# Substitutions in a nanobody designed against RelE

The starting design is a 121-residue nanobody (VHH) modelled against a mostly helical face of RelE, a bacterial mRNA interferase. All structures and effects described here come from structure prediction, and none has been measured.

Target sequence: MGYTIKFSAHAARSFRKLPRQIQVRLYAAIEPLKDDPRLPGSEKLKGSNNAYRVRVGDYRVLYEIMDDELVVYIIETGHRREVYRS

Starting nanobody sequence: DVQLVESGGGLVQPGGSLRLSCAASGFTSSILLMGWFRQAPGKEREFIGAIFVPFSATYYEVSEKGRFTISRDNSKNTLYLQMNSLRPEDTAVYYCAAETLSKHPGFFDYWGQGTLVTVSS

This is the structural model for those sequences.
Amino acid sequence: MGYTIKFSAHAARSFRKLPRQIQVRLYAAIEPLKDDPRLPGSEKLKGSNNAYRVRVGDYRVLYEIMDDELVVYIIETGHRREVYRS
Amino acid sequence: DVQLVESGGGLVQPGGSLRLSCAASGFTSSILLMGWFRQAPGKEREFIGAIFVPFSATYYEVSEKGRFTISRDNSKNTLYLQMNSLRPEDTAVYYCAAETLSKHPGFFDYWGQGTLVTVSS
């Protein structure tokens, strides 16, 4: 029991552009945050009171935990920093 | 026989509220997103917001400072749009739309026929 998941418009647009296979994997990582937004696979971001990251391969989900509202706010989804000409 | 059917539109006074419904039926592929759009006369169609069905997670492209709320009833496969503090500029045809797993990411491939909301002063 617990948290409601919400997306920023930016994160939602980025999520929708991902390949379906990646979307499915991110679904699996995001869905459990409803019950425990501080799962062992999440990392608290330095310099933030309430921002966290979960990594899925080369992709990540950036989110904020709003405990008073019982909301997990997805800030960003997508590929870890794009590299042109590697 | 995929269908999205909107209901709940009508005439309402400024400051009033309406709850729109969108019933989904006949889908054979998993619905990933359901969303609301609107189109006022002479204007481009405007995205309001959507829900990621597997997460029950909402997002909004057009926010009227929290006046509109999207929700969904999983047991009835029905999407809702709660509209509060309505203004004449909210007058439009409101459309329900869906994106499924079997289609290209980022597209709403299924559309309802719309329901008219008129806010008259």

Numbering is sequential along each chain and follows no antibody scheme.

The nanobody's CDR2 loop lays Phe52, Pro54, Phe55, Ala57 and Tyr59 across a largely hydrophobic patch that includes target Ile5, Phe7, Ala12, Phe15 and Tyr27. CDR3 gathers around target Arg16 and Arg20, joined by Leu32 and Leu33 of CDR1, while framework Glu61 forms a salt bridge with target Arg13. Each candidate makes one substitution in the incumbent, the best nanobody so far.

## 1. p.Phe55Tyr

Phe55 in CDR2 rests against target Phe7, Phe15, Tyr27, Ile30 and Glu31. The predicted effect of p.Phe55Tyr on binding is strongly unfavorable. No reliable pose emerges, but the added hydroxyl may be costly to bury among mostly nonpolar neighbors.

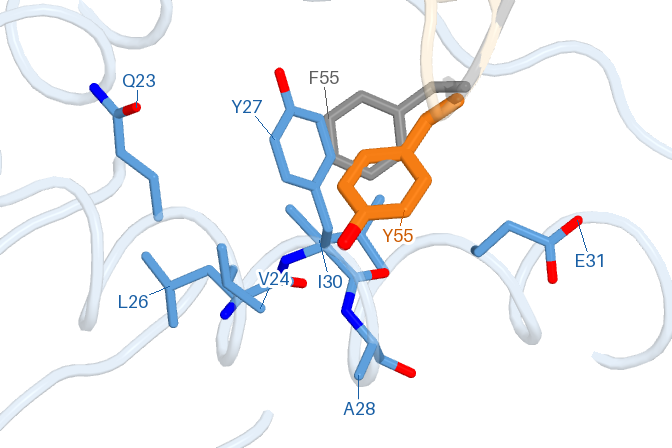
Close-up of p.Phe55Tyr overlaid on the earlier pose, with the old side chain gray, the new one orange and target residues, including Tyr27, Ile30 and Glu31, blue. Each close-up shows one of several predicted models, with close polar atoms joined by dashes; the text counts only contacts that most of the models share.

## 2. p.Phe55Ile

The same ring, beside target Phe7, Phe15 and Tyr27, gives way to a branched aliphatic side chain. Taken on its own, p.Phe55Ile is predicted to disfavor binding. The candidate's placement is uncertain; in this background, isoleucine may fill the patch less well.

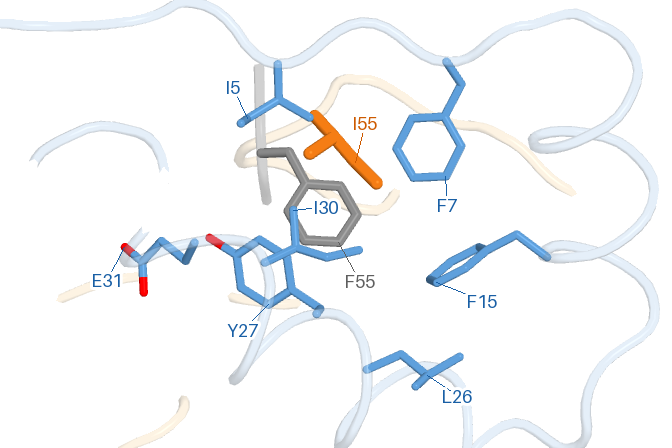
The p.Phe55Ile site with target Phe7, Phe15, Tyr27 and Ile30.

## 3. p.Pro105Asp

Pro105 in CDR3 lies against target Arg20. With p.Pro105Asp, predicted affinity falls far below the incumbent's. The complex cannot be modelled with confidence. Although the charge complements arginine, this short carboxylate may sit poorly in the loop.

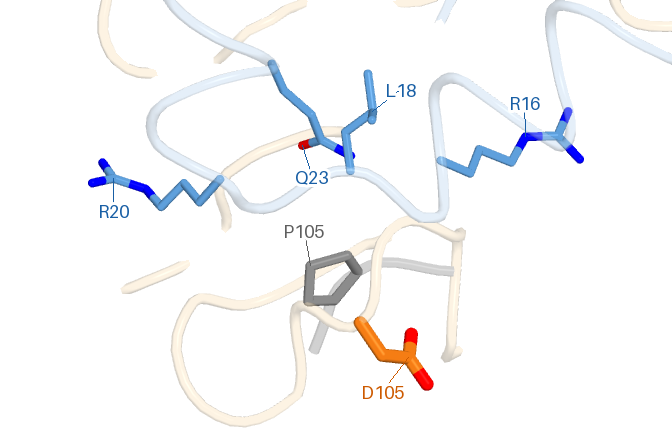
The p.Pro105Asp site with target Arg16, Leu18, Arg20 and Gln23.

## 4. p.Phe108Gln

Phe108 in CDR3 contacts target Arg16. Applied to the incumbent, p.Phe108Gln is expected to disfavor binding. No dependable pose results. An aromatic ring offers arginine a broad, electron-rich face, which glutamine probably cannot replace.

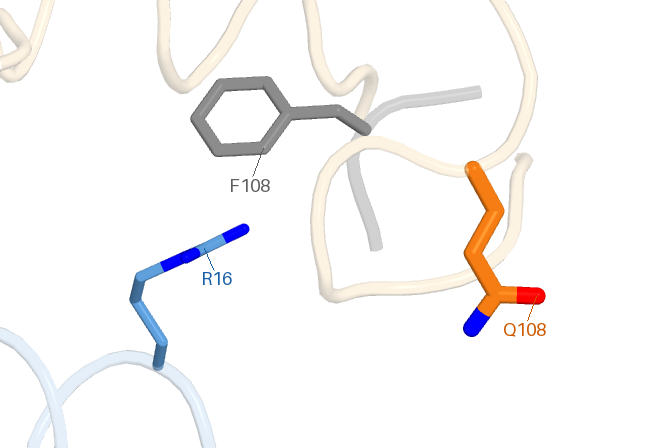
Overlay of p.Phe108Gln on the earlier pose, with target Arg16.

## 5. p.Lys103Ala

Lys103 in CDR3 hydrogen-bonds to target Arg20 through its backbone. The computed effect of p.Lys103Ala on binding is favorable. Alanine keeps that bond, although binder Leu32 loses contact with target Tyr27. Removing a positive charge near arginine plausibly relieves repulsion. This candidate replaces the starting design as the incumbent.

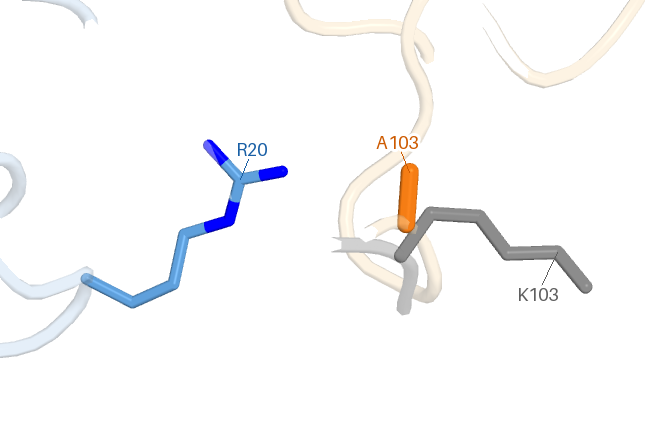
The p.Lys103Ala site with target Arg20.

## 6. p.Phe55Ile

In the new incumbent, Phe55 touches target Phe7, Phe15, Tyr27 and Ile30, and its backbone hydrogen-bonds to target Lys34. Added alongside Ala103, p.Phe55Ile is predicted to disfavor binding strongly. The pose is again unresolved, suggesting that this background also depends on the larger ring.

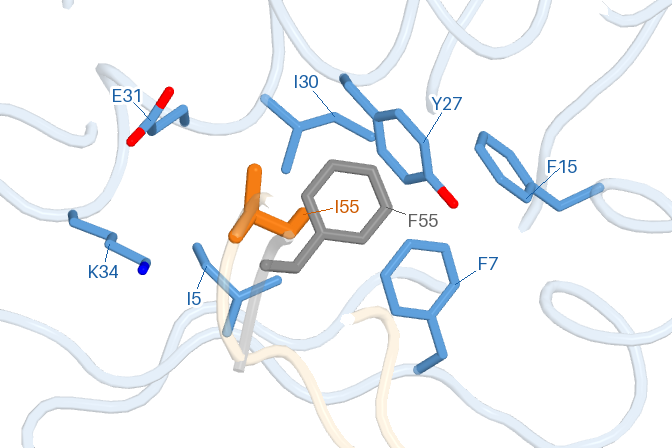
The p.Phe55Ile site with target Phe7, Phe15, Tyr27 and Lys34.

## 7. p.Phe107Glu

Phe107 in CDR3 only grazes target Arg16. With p.Phe107Glu, predicted affinity rises above the incumbent's. Glutamate is just as peripheral, so direct contacts do not explain the gain. Longer-range attraction to this basic surface is one possibility. The substitution is carried forward.

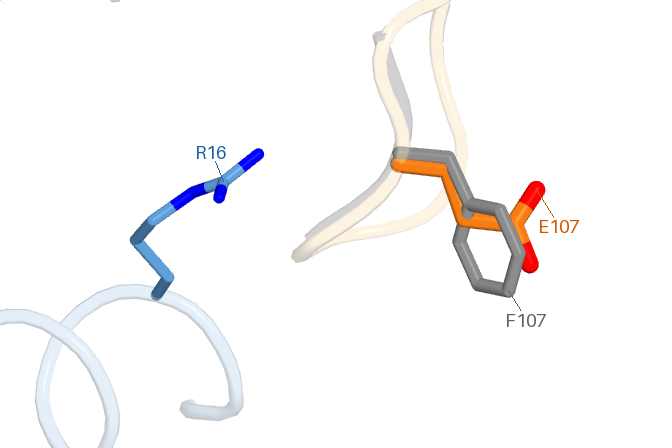
The p.Phe107Glu site with target Arg16.

## 8. p.Leu33Val

Binder Leu33 in CDR1 sits against target Arg16. Applied to the incumbent, p.Leu33Val is expected to favor binding. Valine keeps the same partner, leaving the cause unclear, though a shorter side chain may fit more easily beside the arginine. Val33 joins Ala103 and Glu107 in the incumbent.

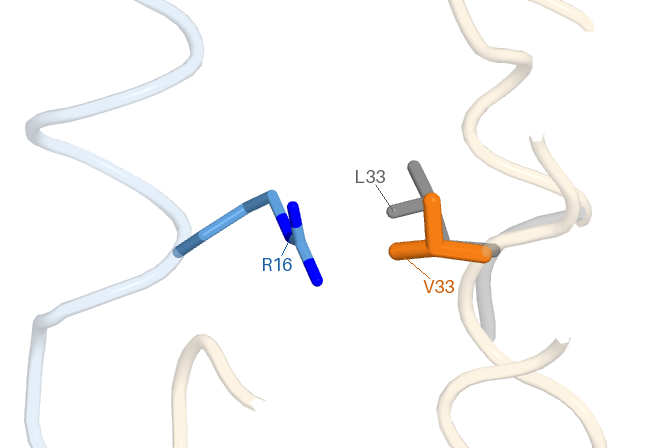
The p.Leu33Val site with target Arg16.

## 9. p.Phe55Arg

Binder Phe55 still nestles among target Phe7, Phe15, Tyr27 and Ile30. The modelled effect of p.Phe55Arg on binding is strongly unfavorable. The candidate has no trustworthy pose, plausibly because a charged group would have to shed water to enter this hydrophobic patch.

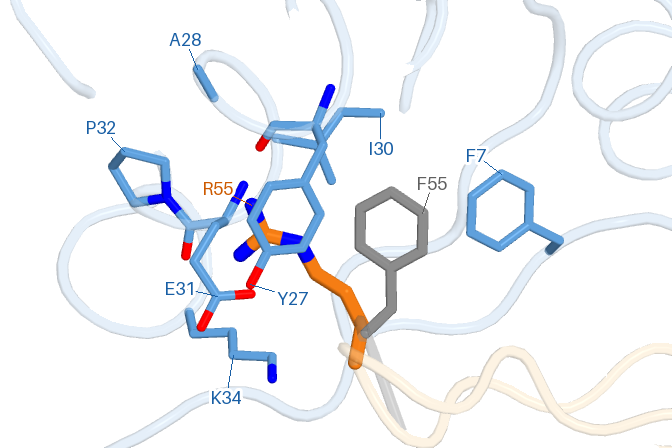
Overlay of p.Phe55Arg on the earlier pose, with target Phe7, Tyr27, Glu31 and Lys34.

## 10. p.Glu99Tyr

Glu99 in CDR3 forms salt bridges with target Arg16 and Arg20. Taken on its own, p.Glu99Tyr is predicted to disfavor binding strongly. Its contacts cannot be assigned reliably. Tyrosine is neutral and bulky, and the loss of charge pairing is a likely cause.

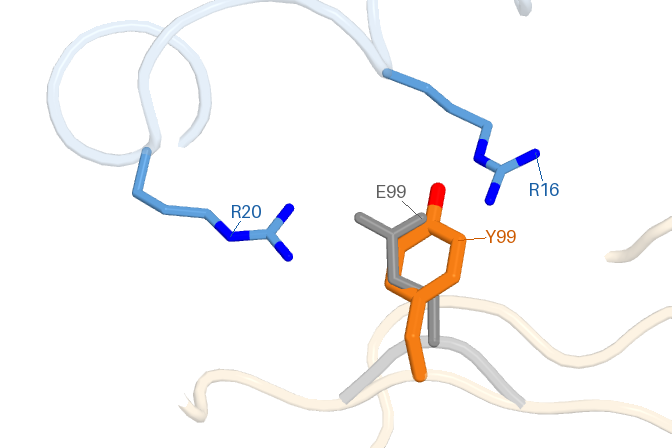
Overlay of p.Glu99Tyr on the earlier pose, with target Arg16 and Arg20.

## 11. p.Ser56Tyr

Ser56 in CDR2 makes only glancing contact with target Ile5. With p.Ser56Tyr, predicted affinity roughly matches the incumbent's. Tyrosine scarcely reaches that residue either, suggesting that the position lies at the edge of the interface. The incumbent keeps serine.

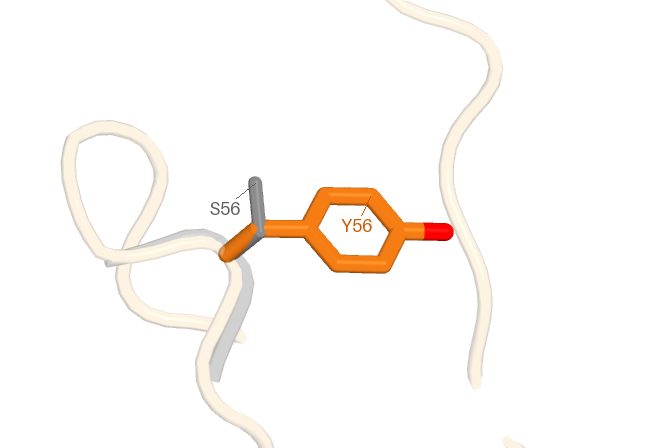
The p.Ser56Tyr site, with no target residue near enough to be drawn.

## 12. p.Phe52Tyr

Phe52 in CDR2 is surrounded by target Phe7, Ala12, Phe15 and Arg16. Applied to the incumbent, p.Phe52Tyr is expected to weaken binding greatly. Of those partners, tyrosine retains only Phe15. The site seems unable to accommodate a hydroxyl without displacing the ring.

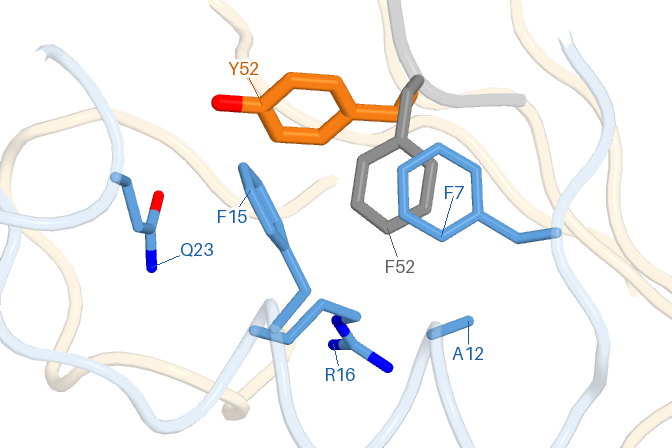
The p.Phe52Tyr site with target Phe7, Ala12, Phe15, Arg16 and Gln23.

## 13. p.Phe52Val

Valine replaces the same ring between target Phe7, Ala12, Phe15 and Arg16. The computed effect of p.Phe52Val on binding is strongly unfavorable. Valine merely brushes target Phe15, and binder Tyr59 trades its contact with target Phe7 for one with Ala9. Although nonpolar, valine is probably too small to fill the site.

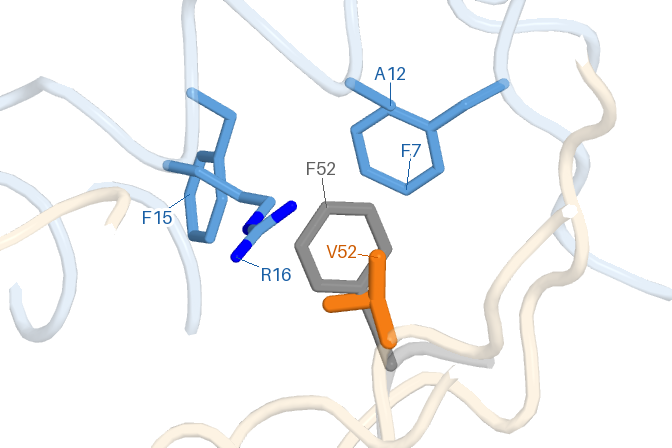
The p.Phe52Val site with target Phe7, Ala12, Phe15 and Arg16.

## 14. p.Glu99Ala

This substitution removes the binder carboxylate that pairs with target Arg16 and Arg20. By itself, p.Glu99Ala is predicted to disfavor binding strongly. Alanine hardly reaches target Arg16, and binder Val33 and Pro105 lose their respective contacts with target Arg16 and Arg20. That both large and small neutral replacements fare poorly points to the charge as the important feature.

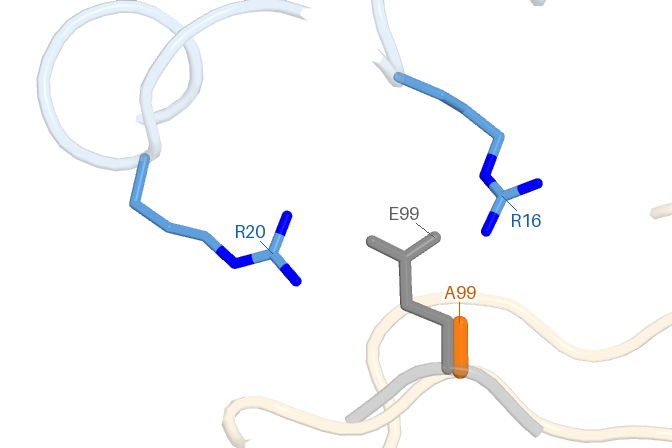
The p.Glu99Ala site with target Arg16 and Arg20.

## 15. p.Ala57Arg

Ala57 in CDR2 tucks against Ile5 and Phe7 on a target strand. With p.Ala57Arg, predicted affinity drops far below the incumbent's. No credible pose is obtained. A long, charged side chain may crowd the strand and disturb the backbone hydrogen bond between binder Thr58 and target Phe7.

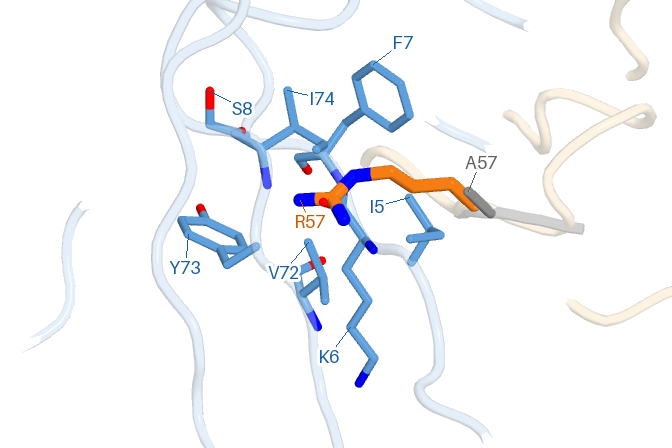
Overlay of p.Ala57Arg on the earlier pose, with target Ile5, Lys6, Phe7 and Ile74.

## 16. p.Leu32Tyr

Binder Leu32 in CDR1 leans on target Arg20. Applied to the incumbent, p.Leu32Tyr is expected to disfavor binding strongly. Tyrosine contacts target Phe15 and Gln23 instead, while binder Pro105 loses a contact with target Lys17. The larger ring may shift how the loops sit on the target.

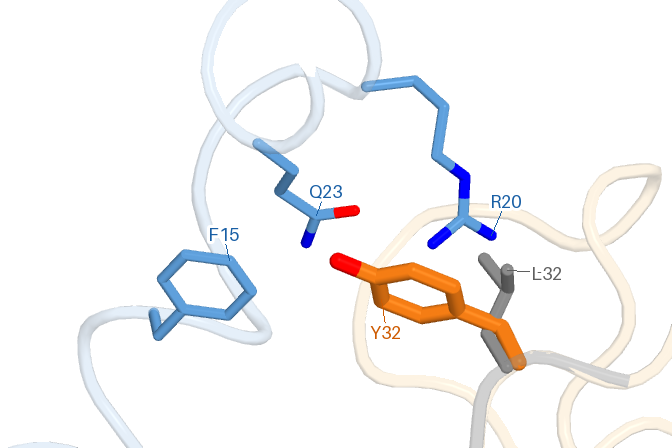
The p.Leu32Tyr site with target Phe15, Arg20 and Gln23.

## 17. p.Phe55Ile

Binder Phe55 contacts target Phe7, Phe15, Tyr27 and Ile30, with a backbone hydrogen bond to target Lys34. In the incumbent carrying Val33, Ala103 and Glu107, the predicted effect of p.Phe55Ile on binding is favorable. Isoleucine touches target Phe7, Tyr27 and Glu31 and keeps the bond to Lys34, while binder Thr58 gains a main-chain hydrogen bond with target Ile5.

The smaller side chain may here let CDR2 pair more fully with the target strand. This candidate differs from candidate 6 only by Val33 and Glu107, but neither can be credited alone with the reversal. The substitution is carried forward.

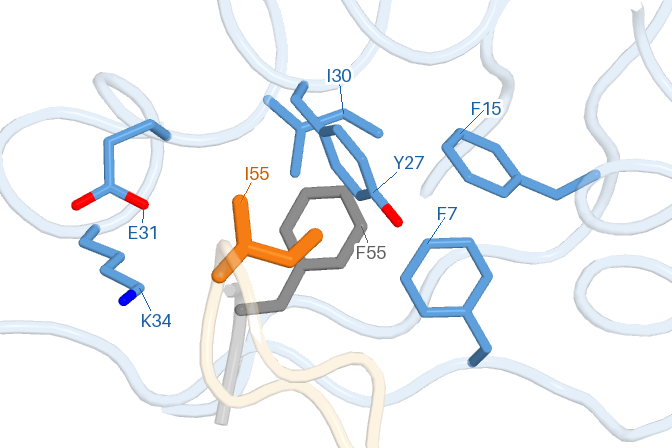
The p.Phe55Ile site with target Phe7, Tyr27, Glu31 and Lys34.

## 18. p.Ala57Leu

Binder Ala57 still faces target Ile5 and Phe7. Taken on its own, p.Ala57Leu is predicted to disfavor binding strongly. The candidate cannot be placed confidently. Since nonpolar leucine and charged arginine both fare poorly, limited space is the likelier constraint.

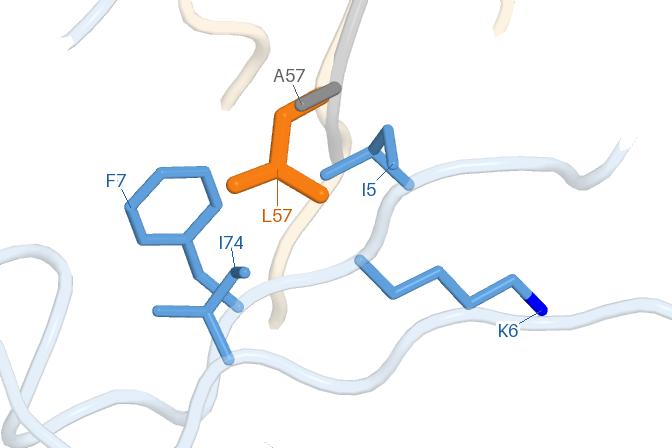
Overlay of p.Ala57Leu on the earlier pose, with target Ile5, Lys6, Phe7 and Ile74.

## 19. p.Pro105Glu

Binder Pro105 now rests against target Lys17 and Arg20. With p.Pro105Glu, predicted affinity is about equal to the incumbent's. Glutamate keeps those contacts, adds target Pro19 and hydrogen-bonds to the backbone of target Arg20, gains perhaps offset by the loss of proline's rigidity. Its longer reach or the changed background could explain the contrast with aspartate. Proline is retained.

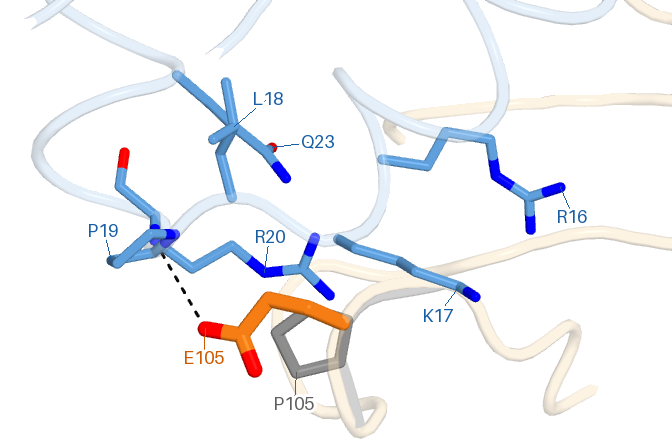
The p.Pro105Glu site with target Lys17, Pro19 and Arg20.

## The final design and what RelE wants from a binder

The best design is candidate 17, which combines p.Leu33Val, p.Phe55Ile, p.Lys103Ala and p.Phe107Glu. Its interface is confidently modelled, and its predicted binding ranks far above that of the starting design.

Final nanobody sequence: DVQLVESGGGLVQPGGSLRLSCAASGFTSSILVMGWFRQAPGKEREFIGAIFVPISATYYEVSEKGRFTISRDNSKNTLYLQMNSLRPEDTAVYYCAAETLSAHPGEFDYWGQGTLVTVSS

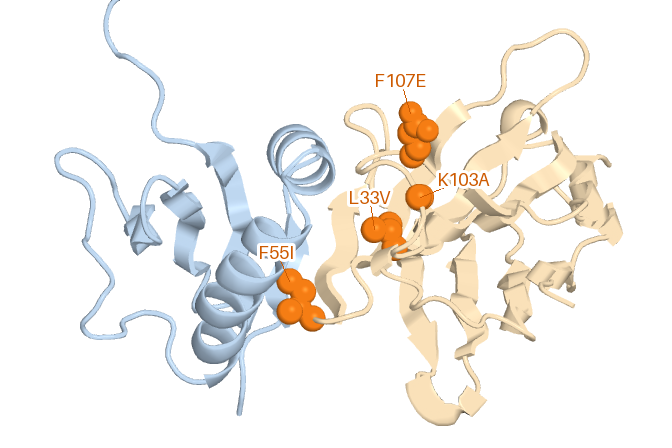
The whole final complex, with the target pale blue, the binder pale orange and side chains that differ from the start as orange spheres.

On the target's hydrophobic patch, the predictions favor closely fitted nonpolar side chains: phenylalanine at binder position 52 and a small alanine at 57, beside the backbone pairing of Thr58 with target Ile5 and Phe7. Binder position 55 also prefers a nonpolar residue, with the choice between phenylalanine and isoleucine depending on the rest of the sequence.

Around target Arg16 and Arg20, the predictions favor a binder with salt bridges from Glu99, an aromatic Phe108, and aliphatic Leu32 and Val33. A less positive CDR3, with Ala103 and Glu107, is also preferred, although an acidic residue at 105 brings no gain and can be costly. The changes to avoid, by these predictions, are hydroxyls on the rings at 52 and 55, a small residue at 52, arginine at 55, extra bulk at 32 or 57, and loss of the negative charge at 99.